Mutations in a minibinder designed against a bacterial DUF1801 protein

The target was a bacterial DUF1801 domain-containing protein. Its site comprised β-strands and neighboring loops with a mixture of basic, aromatic and aliphatic side chains.

Target sequence: MGGSVLSAKRKTDSDADAFLHALKHERKEEIEAVRAIIRAADQKLVERIKWNAPSYGYDDDRITFRLHPKNVVHLVFHRGAKKRTDSFTFEDETGLLDWLAGDRAVVKFDDMQDVRGKKTKLAKLVARWMKATN

Starting sequence of the 79-residue binder: QRRRREIDADFLRLFPPFDAEDLIEYVRVMGAAGDDDEDEDEEMLEMLLPAARRTTDRRIRRRLYRLILEVLARLARRQ

Here is the predicted structure of the unmutated complex.
């Protein structure tokens, strides 16, 4: 995995940087820490702003921040906006996912200590989710 | 204890009046069936109601009203 992929996607990175700089949110330090973990875990991820939050995927979004209300830092793991009819299963060896549906789940972060404590598991989860959903 | 809050005007700017299908996708993908976050449900309702009033496409409006009813049902169960 090449570290330069994120650099080569300058417009998308600039949009997220500008968005987060302007964002009025109570927990921006946690948001940036989670963002750093995601980006380090998979250098091929395209970062863009979708639904008023940073979002990550290859061709279409798969991992999207949920940042509302202004004190919430959640990541939604999903399979994109297209309706799907296939059978999908995923074994979460990390234990981080709270399942919302068979193909959608959330990871919640309570504070900076929680972000740091989940770092290794989150990086593994990102890699496995991208492999399972692409 | 954030049961009543105003929608962030900057957030609404990212969901313009005529992008009702993007809002429907947001609620489907990011909305939490079974999540107990009442503040999120109230925020969704505040986005969905104006979108339903604005759209002229009857099929899109029907889809928005279905989502509105689902959110209202969740809110009612919490009362």
């Amino acid at each position: 995995m090449g570290g330069s992929v994120l650099s080569a996607k300058r417009k998308t990175d600039s949009d997220a940087d500008a968005f987060l700089h302007a964002l009025k949110h109570e927990r921006k330090e946690e948001i940036e820490a989670v963002r750093a973990i995601i980006r380090a875990a998979d250098q091929k991820l395209v970062e863009r702003i979708k639904w008023n939050a940073p979002s990550y995927g290859y061709d279409d979004d798969r991992i999207t921040f949920r940042l509302h209300p202004k004190n919430v830092v959640h990541l939604v793991f999903h399979r994109g906006a297209k309706k799907r009819t296939d059978s999908f299963t995923f074994e979460d060896e990390t234990g981080l996912l709270d399942w919302l549906a068979g193909d959608r789940a959330v990871v919640k972060f309570d504070d900076m200590q929680d972000v740091r404590g989940k770092k290794t598991k989150l990086a593994k989860l990102v890699a496995r989710w991208m492999k399972a959903t692409n | 204890q954030r049961r009543r809050r105003e929608i962030d005007a900057d957030f609404l700017r990212l969901f313009p009046p005529f992008d009702a299908e993007d809002l429907i996708e947001y609620v489907r993908v990011m909305g939490a069936a079974g999540d107990d976050d009442e503040d999120e449900d109230e925020e969704m309702l505040e986005m969905l109601l104006p979108a339903a009033r604005r759209t002229t496409d009857r099929r899109i409006r029907r889809r928005l009203y279905r989502l509105i009813l689902e959110v209202l049902a969740r809110l009612a169960r919490r009362q």

Every structure and outcome described here was computed, and none was measured. Each design was made from the best one so far, termed the reference, and compared with it. All mutations were in the binder. At the start, binder helix 2 lay against target Trp51, helix 1 touched target Asn52 and His68, and helix 3 reached target Arg66.

Design 1 combined p.Phe11Asn, p.Phe15Val and p.Met30Glu and was far inferior by the score. No reliable binding arrangement emerged. Phe11 in helix 1 had rested against target His68, loop residue Phe15 against target Trp51, and Met30 in helix 2 against target Trp51, Thr64, Arg66 and Val76. Losing this much hydrophobic contact probably undermined the interface.

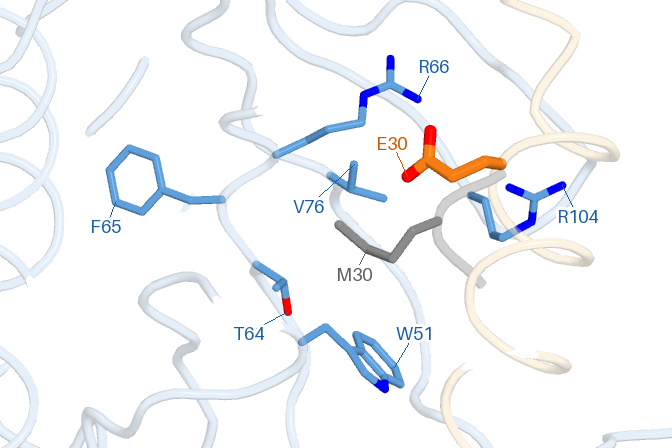
The p.Met30Glu mutation, with the old side chain gray, the new one orange, and target residues including Trp51, Thr64, Arg66 and Val76 blue. Throughout, dashed lines are the polar contacts of just the one model drawn; the text goes by what most predictions agree on, which may be fewer bonds.

With p.Leu14Tyr, design 2 left predicted binding essentially unchanged and was not retained. Leu14 in helix 1 had contacted target Asn52, whereas tyrosine only grazed target Lys24. A new salt bridge from binder Asp35 to target Lys108 may have offset the loss.

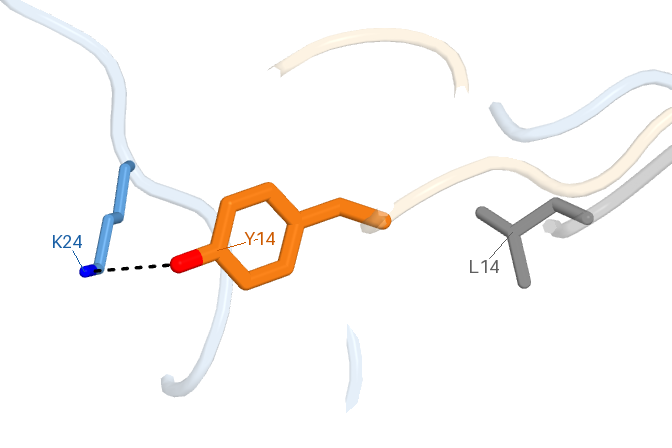
The p.Leu14Tyr mutation with target Lys24.

Design 3, p.Phe18Met, was favored by the calculation and became the reference. The loop phenylalanine had made no consistent contact, but methionine settled against target Trp51, perhaps because its flexible chain could adapt to the indole ring. Binder Glu25 gained a hydrogen bond to that tryptophan and binder Asp39 a salt bridge to target Lys70, although binder Leu14, Phe15 and Val29 gave up some packing.

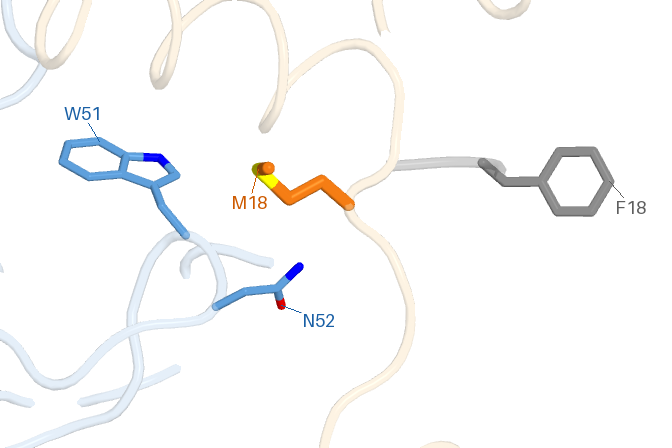
The p.Phe18Met mutation with target Trp51 and Asn52.

In design 4, p.Phe15Val, p.Met18Leu and p.Glu40Arg were together predicted to weaken binding. Leu18 still reached target Trp51, but Val15 lost the contact that phenylalanine had by then made with target Phe19. In helix 3, Arg40 replaced a salt bridge to target Arg66 with a close approach of positive charges. That repulsion plausibly contributed, despite a new hydrogen bond to the backbone of target His68.

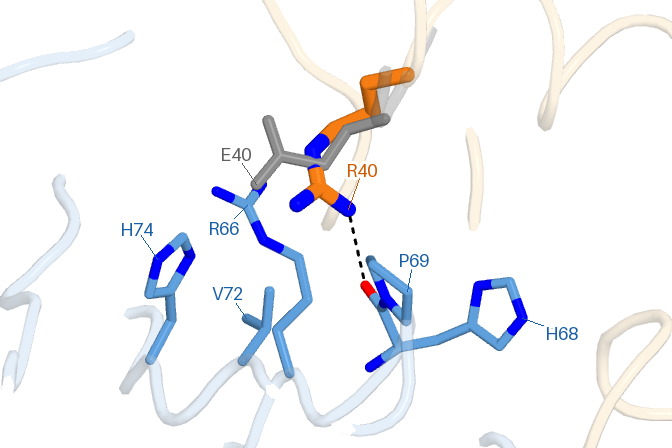
The p.Glu40Arg mutation with target Arg66, His68, Pro69, Val72 and His74.

Design 5 carried p.Met18Phe, p.Val29Ala and p.Glu43Arg, and its predicted binding was much weaker. The binder could not be placed with confidence. Met18 had contacted target Trp51, Val29 in helix 2 had covered target Trp51 and His78, and Glu43 in helix 3 had lain against target His68 and Pro69. Reduced packing and extra positive charge near a basic site were both possible causes.

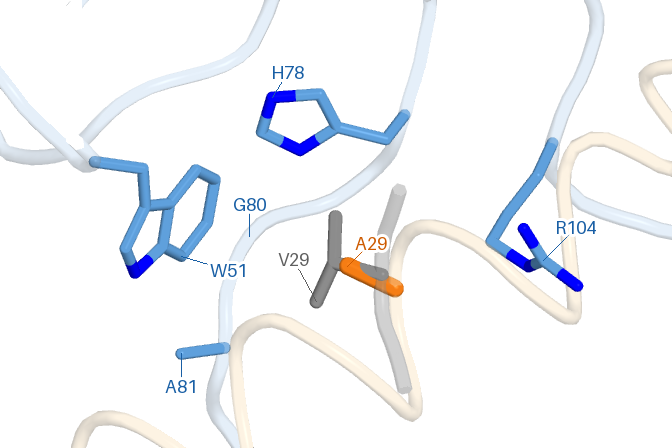
The p.Val29Ala mutation with target Trp51, His78, Gly80, Ala81 and Arg104.

Design 6, comprising p.Met18Arg, p.Glu21Asp and p.Asp22Asn, was strongly disfavored by the calculation. Arginine did not keep methionine's contact with target Trp51, the binder shifted, and helix 3 lost contacts with target His68 and Lys70. Positions 21 and 22 in helix 2 made little or no contact before or after, which suggested, without proving, that position 18 mattered most.

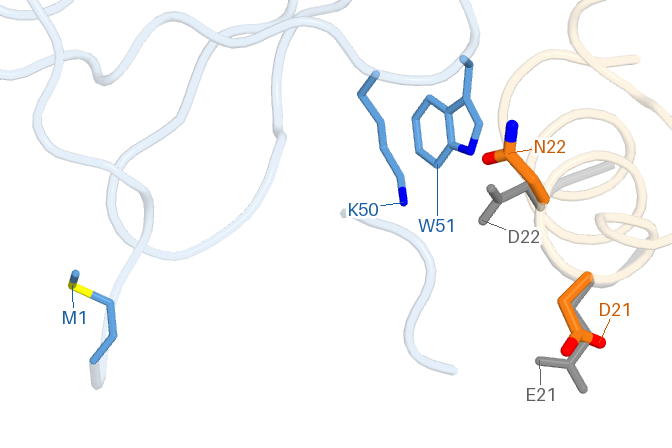
The p.Asp22Asn and p.Glu21Asp mutations with target Met1, Lys50 and Trp51.

The p.Pro16Gly mutation made design 7 inferior by the score. The loop proline had only brushed target Asn52, and glycine made no lasting contact. Binder Met30 and Asp39 lost polar links to target Arg66 and Lys70, respectively, while binder Asp22 paired with target Lys50. Proline's rigidity may have helped to organize the loop.

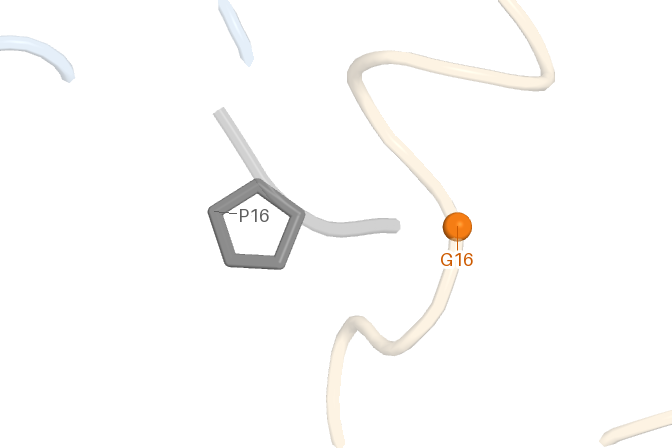
The p.Pro16Gly mutation, with no target residue close enough to show.

For design 8, p.Gly31Gln, predicted binding was far weaker. Gly31, in the loop after helix 2, had formed a backbone hydrogen bond to target Arg104. With glutamine the bond disappeared and the binder sat differently on the target. In this sequence context, the loop may have needed the backbone freedom of glycine.

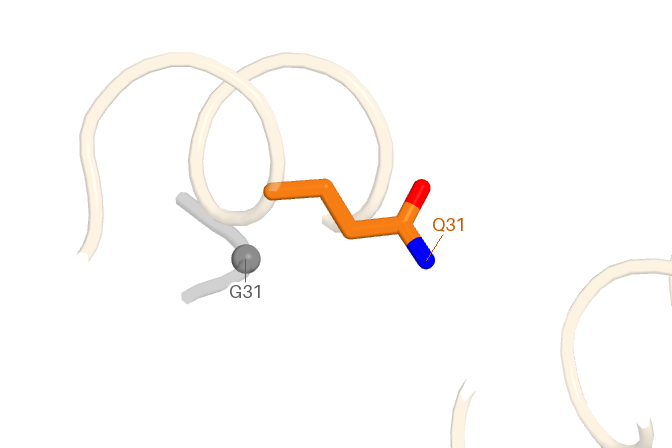
The p.Gly31Gln mutation, with no target residue in range.

Design 9 introduced p.Ala32Gly and was superior by the score, becoming the reference. This loop position only skimmed target Leu100 before and after. However, the binder's Ala33 backbone and Asp35 gained hydrogen bonds to target His74, and its Asp22 formed a salt bridge with target Lys50. Added flexibility apparently let the loop fit the strands, outweighing losses that included hydrogen bonds to target Trp51 and Arg66.

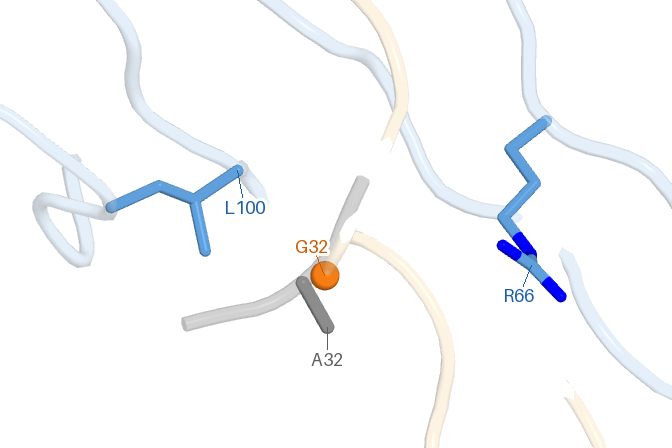
The p.Ala32Gly mutation with target Arg66 and Leu100.

Together, p.Val29Ala, p.Gly31Ala and p.Ala33Gly in design 10 were predicted to weaken binding greatly. No dependable complex was obtained. In the reference, the backbones of binder residues 29 and 31 had bonded to target Arg104, and that of residue 33 to target His74. The mutations may have disturbed this geometry while removing valine's packing against target Trp51 and His78.

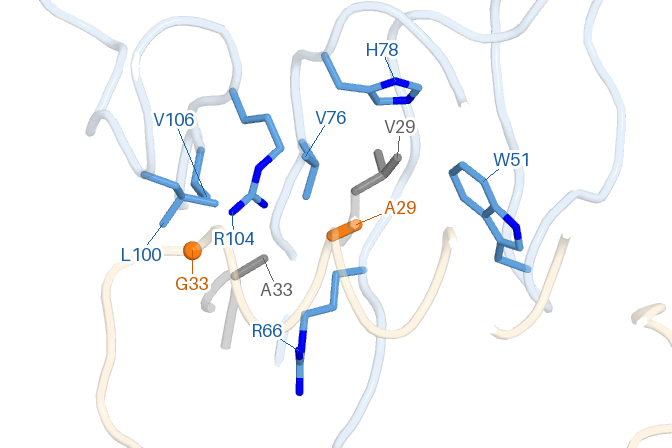
The p.Val29Ala and p.Ala33Gly mutations with target residues including Trp51, Arg66, His78 and Arg104.

Design 11 combined p.Leu14Glu, p.Arg28Ala and p.Gly31Gln; predicted binding was stronger, and it became the reference. Position 14 exchanged packing against target Leu23 for marginal contact with target Lys70. In helix 2, Arg28 had bonded to the backbone of target Gly80 and Ala81, whereas Ala28 used its own backbone to engage target Arg104. Binder Phe15, Pro16 and Glu25 gained contacts with target His68, Asn52 and Trp51, respectively, while binder Met30 left that tryptophan. Unlike in design 8, Gln31 kept the backbone bond to target Arg104. Neighboring Gly32 may now have supplied the flexibility, but no mutation could be credited individually.

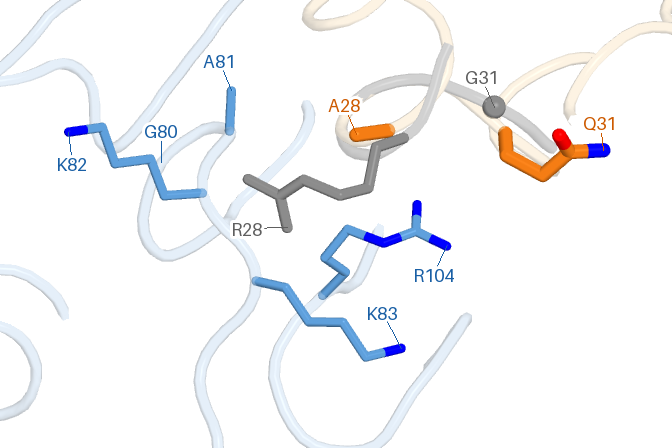
The p.Arg28Ala and p.Gly31Gln mutations with target Gly80, Ala81, Lys82, Lys83 and Arg104.

Design 12, p.Ala33Arg, was disfavored by the calculation. The backbone hydrogen bond of this loop residue moved from target His74 to Lys108, and binder Asp35 also lost its bond to that histidine. The new side chain lay beside target Arg66, where repulsion probably helped to outweigh contacts regained by binder Met30.

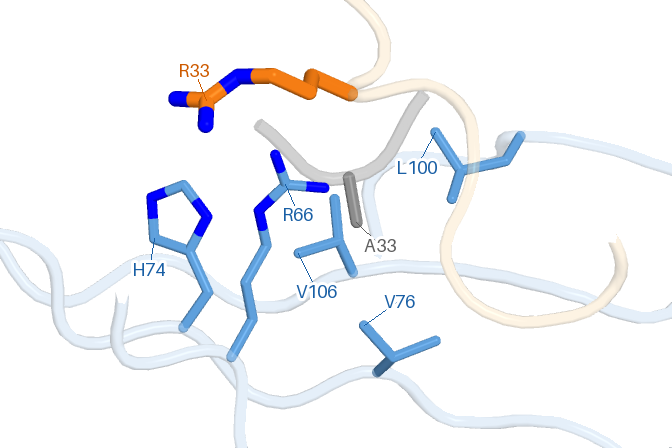
The p.Ala33Arg mutation with target Arg66, His74, Val76, Leu100 and Val106.

Design 13 carried p.Asp39Leu and was about equal by the score, so the reference stood. Asp39 in helix 3 no longer had a stable partner, and leucine scarcely reached target Pro69, apparently burying little surface. Binder Tyr26 lost its hydrogen bond to target His68 without evident cost.

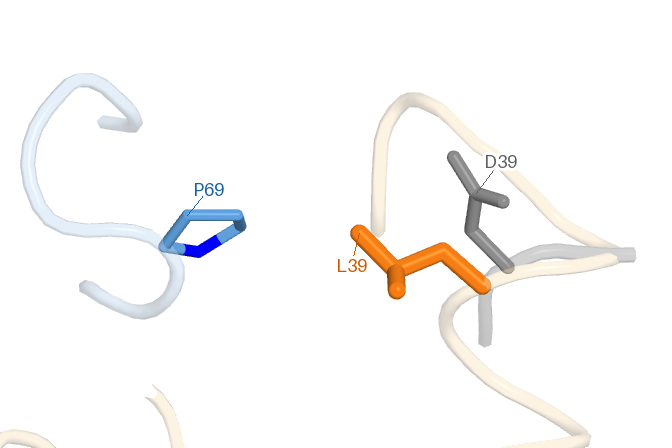
The p.Asp39Leu mutation with target Pro69.

In design 14, p.Ile7Leu, p.Asp10Glu and p.Arg58Pro had little effect on predicted binding and were not kept. These positions, in the N-terminal loop, helix 1 and helix 4, made no persistent target contact in either form. Elsewhere, a hydrogen bond was gained at target Trp51 and another lost at target His68.

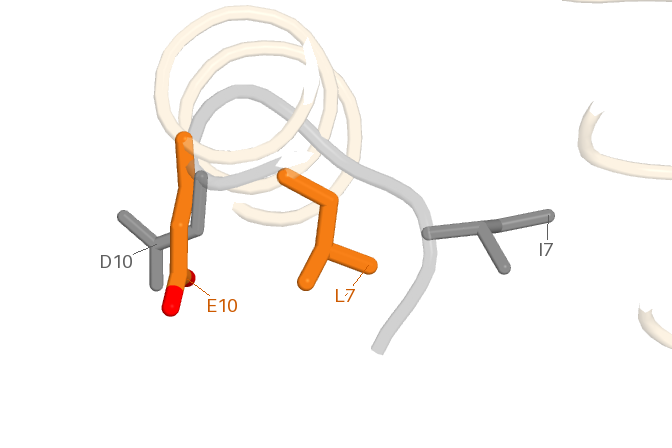
The p.Asp10Glu and p.Ile7Leu mutations, with no target residue near enough to draw.

Design 15, p.Pro17Gln, was neither favored nor disfavored, leaving the reference in place. Neither residue engaged the target from this loop position. The hydrogen bond from binder Tyr26 to target His68 was lost and again seemed dispensable.

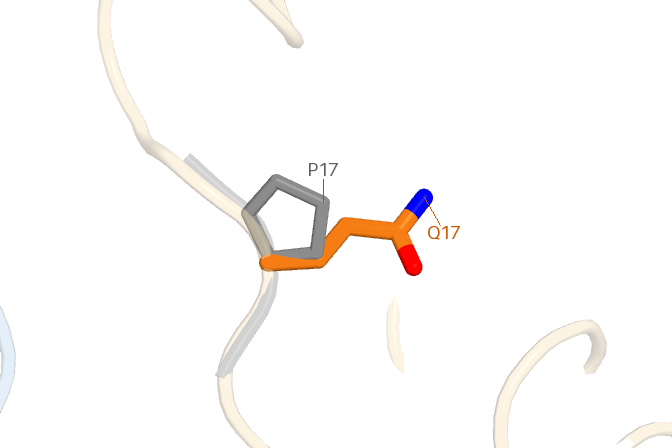
The p.Pro17Gln mutation, with no target residue in range.

With p.Asp10Glu alone, design 16 had much the same predicted binding and was not adopted. The longer side chain reached from helix 1 to form a salt bridge with target Lys70. This brought no evident benefit, possibly because water competes well for exposed charges.

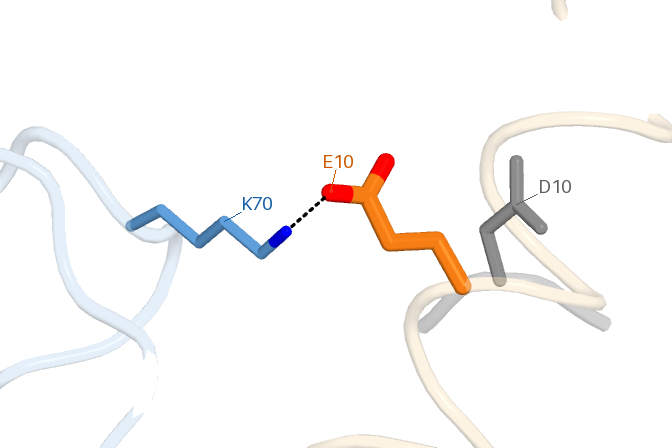
The p.Asp10Glu mutation with target Lys70.

Design 17, p.Arg66Ala, was comparable by the score and was set aside. The binder's own Arg66 lay in helix 4, and neither it nor the alanine held any contact with the target.

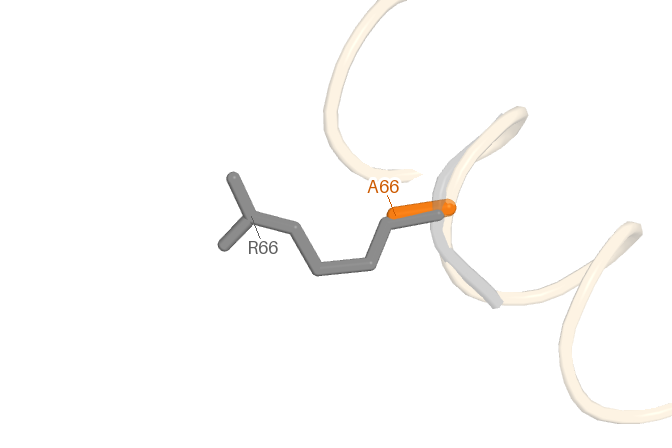
The binder's p.Arg66Ala mutation, with no target residue close enough to show.

Design 18 joined p.Pro16His, p.Gly32Trp and p.Glu40Trp and was markedly inferior by the score. His16 lost proline's backbone bond to target Asn52, and Trp40 traded the salt bridge with target Arg66 for packing against target His68. Trp32 still only grazed target Leu100, and the loop's hydrogen bonds to target His74 vanished, perhaps because a bulky residue could not adopt glycine's conformation. Any of these losses could have contributed.

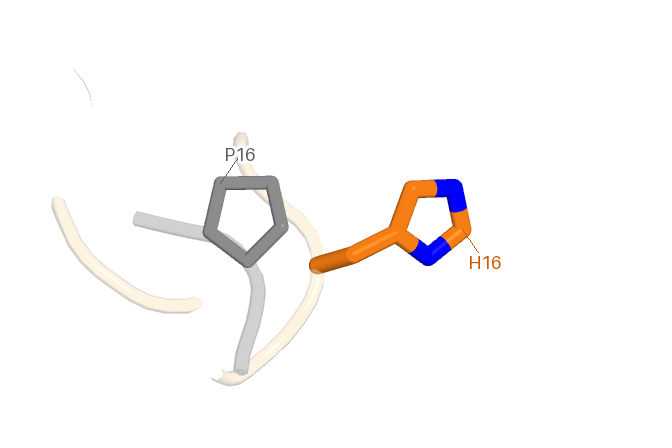
The p.Pro16His mutation, with no target residue near enough to draw.

In design 19, p.Asp22Glu produced no appreciable change in predicted binding, and the reference was kept. This helix 2 residue exchanged its salt bridge to target Lys50 for packing against target Trp51 and a hydrogen bond to that residue's backbone, seemingly an even trade.

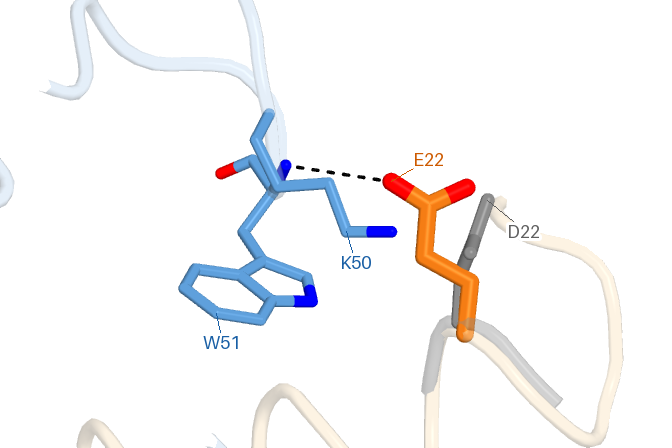
The p.Asp22Glu mutation with target Lys50 and Trp51.

The best overall was design 11, which had accumulated p.Leu14Glu, p.Phe18Met, p.Arg28Ala, p.Gly31Gln and p.Ala32Gly. It was far superior to the starting design by the score, and its interface was predicted with confidence.

Final binder sequence: QRRRREIDADFLREFPPMDAEDLIEYVAVMQGAGDDDEDEDEEMLEMLLPAARRTTDRRIRRRLYRLILEVLARLARRQ

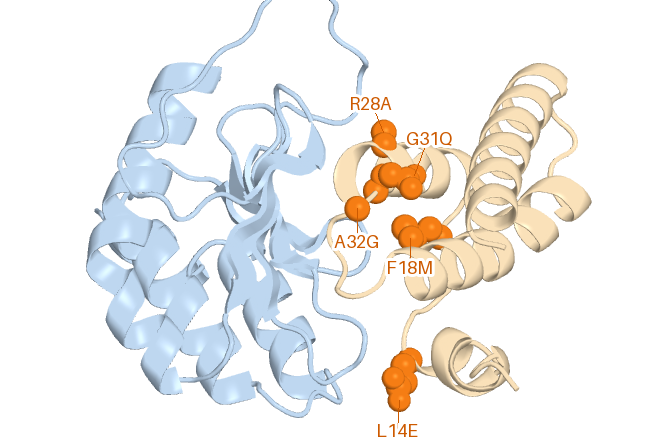
The final complex, with the target pale blue, the binder pale orange, and side chains that differ from the start as orange spheres.

The predictions favored a binder that surrounded target Trp51 with a flexible hydrophobic Met18, an aromatic Tyr26, a branched Val29 and a hydrogen-bonding Glu25, while Met30 covered target Thr64, Arg66 and Val76. Of these binder positions, only 18 was tested in isolation. They also favored proline at binder position 16 and glycine at 32, with backbone hydrogen bonds from residues 28, 29 and 31 to target Arg104 and from residue 33 to target His74. Acidic side chains complemented the basic site, with binder residues 22 and 25 facing target Lys50, residue 35 facing target Lys108, and residue 40 facing target Arg66.

The calculation disfavored arginine at binder position 33 and glycine at 16. It also disfavored combinations that put arginine at 18, 40 or 43, alanine at 29, glutamate at 30, or tryptophan at 32 and 40, although the individual effects were unresolved. Glutamine at 31 was tolerated only in the design that also had Gly32, Ala28 and Glu14, so the predictions favored treating that loop and its surroundings as a unit. Changes at peripheral or noncontacting positions 7, 10, 17, 39, 58 and 66 of the binder made little predicted difference.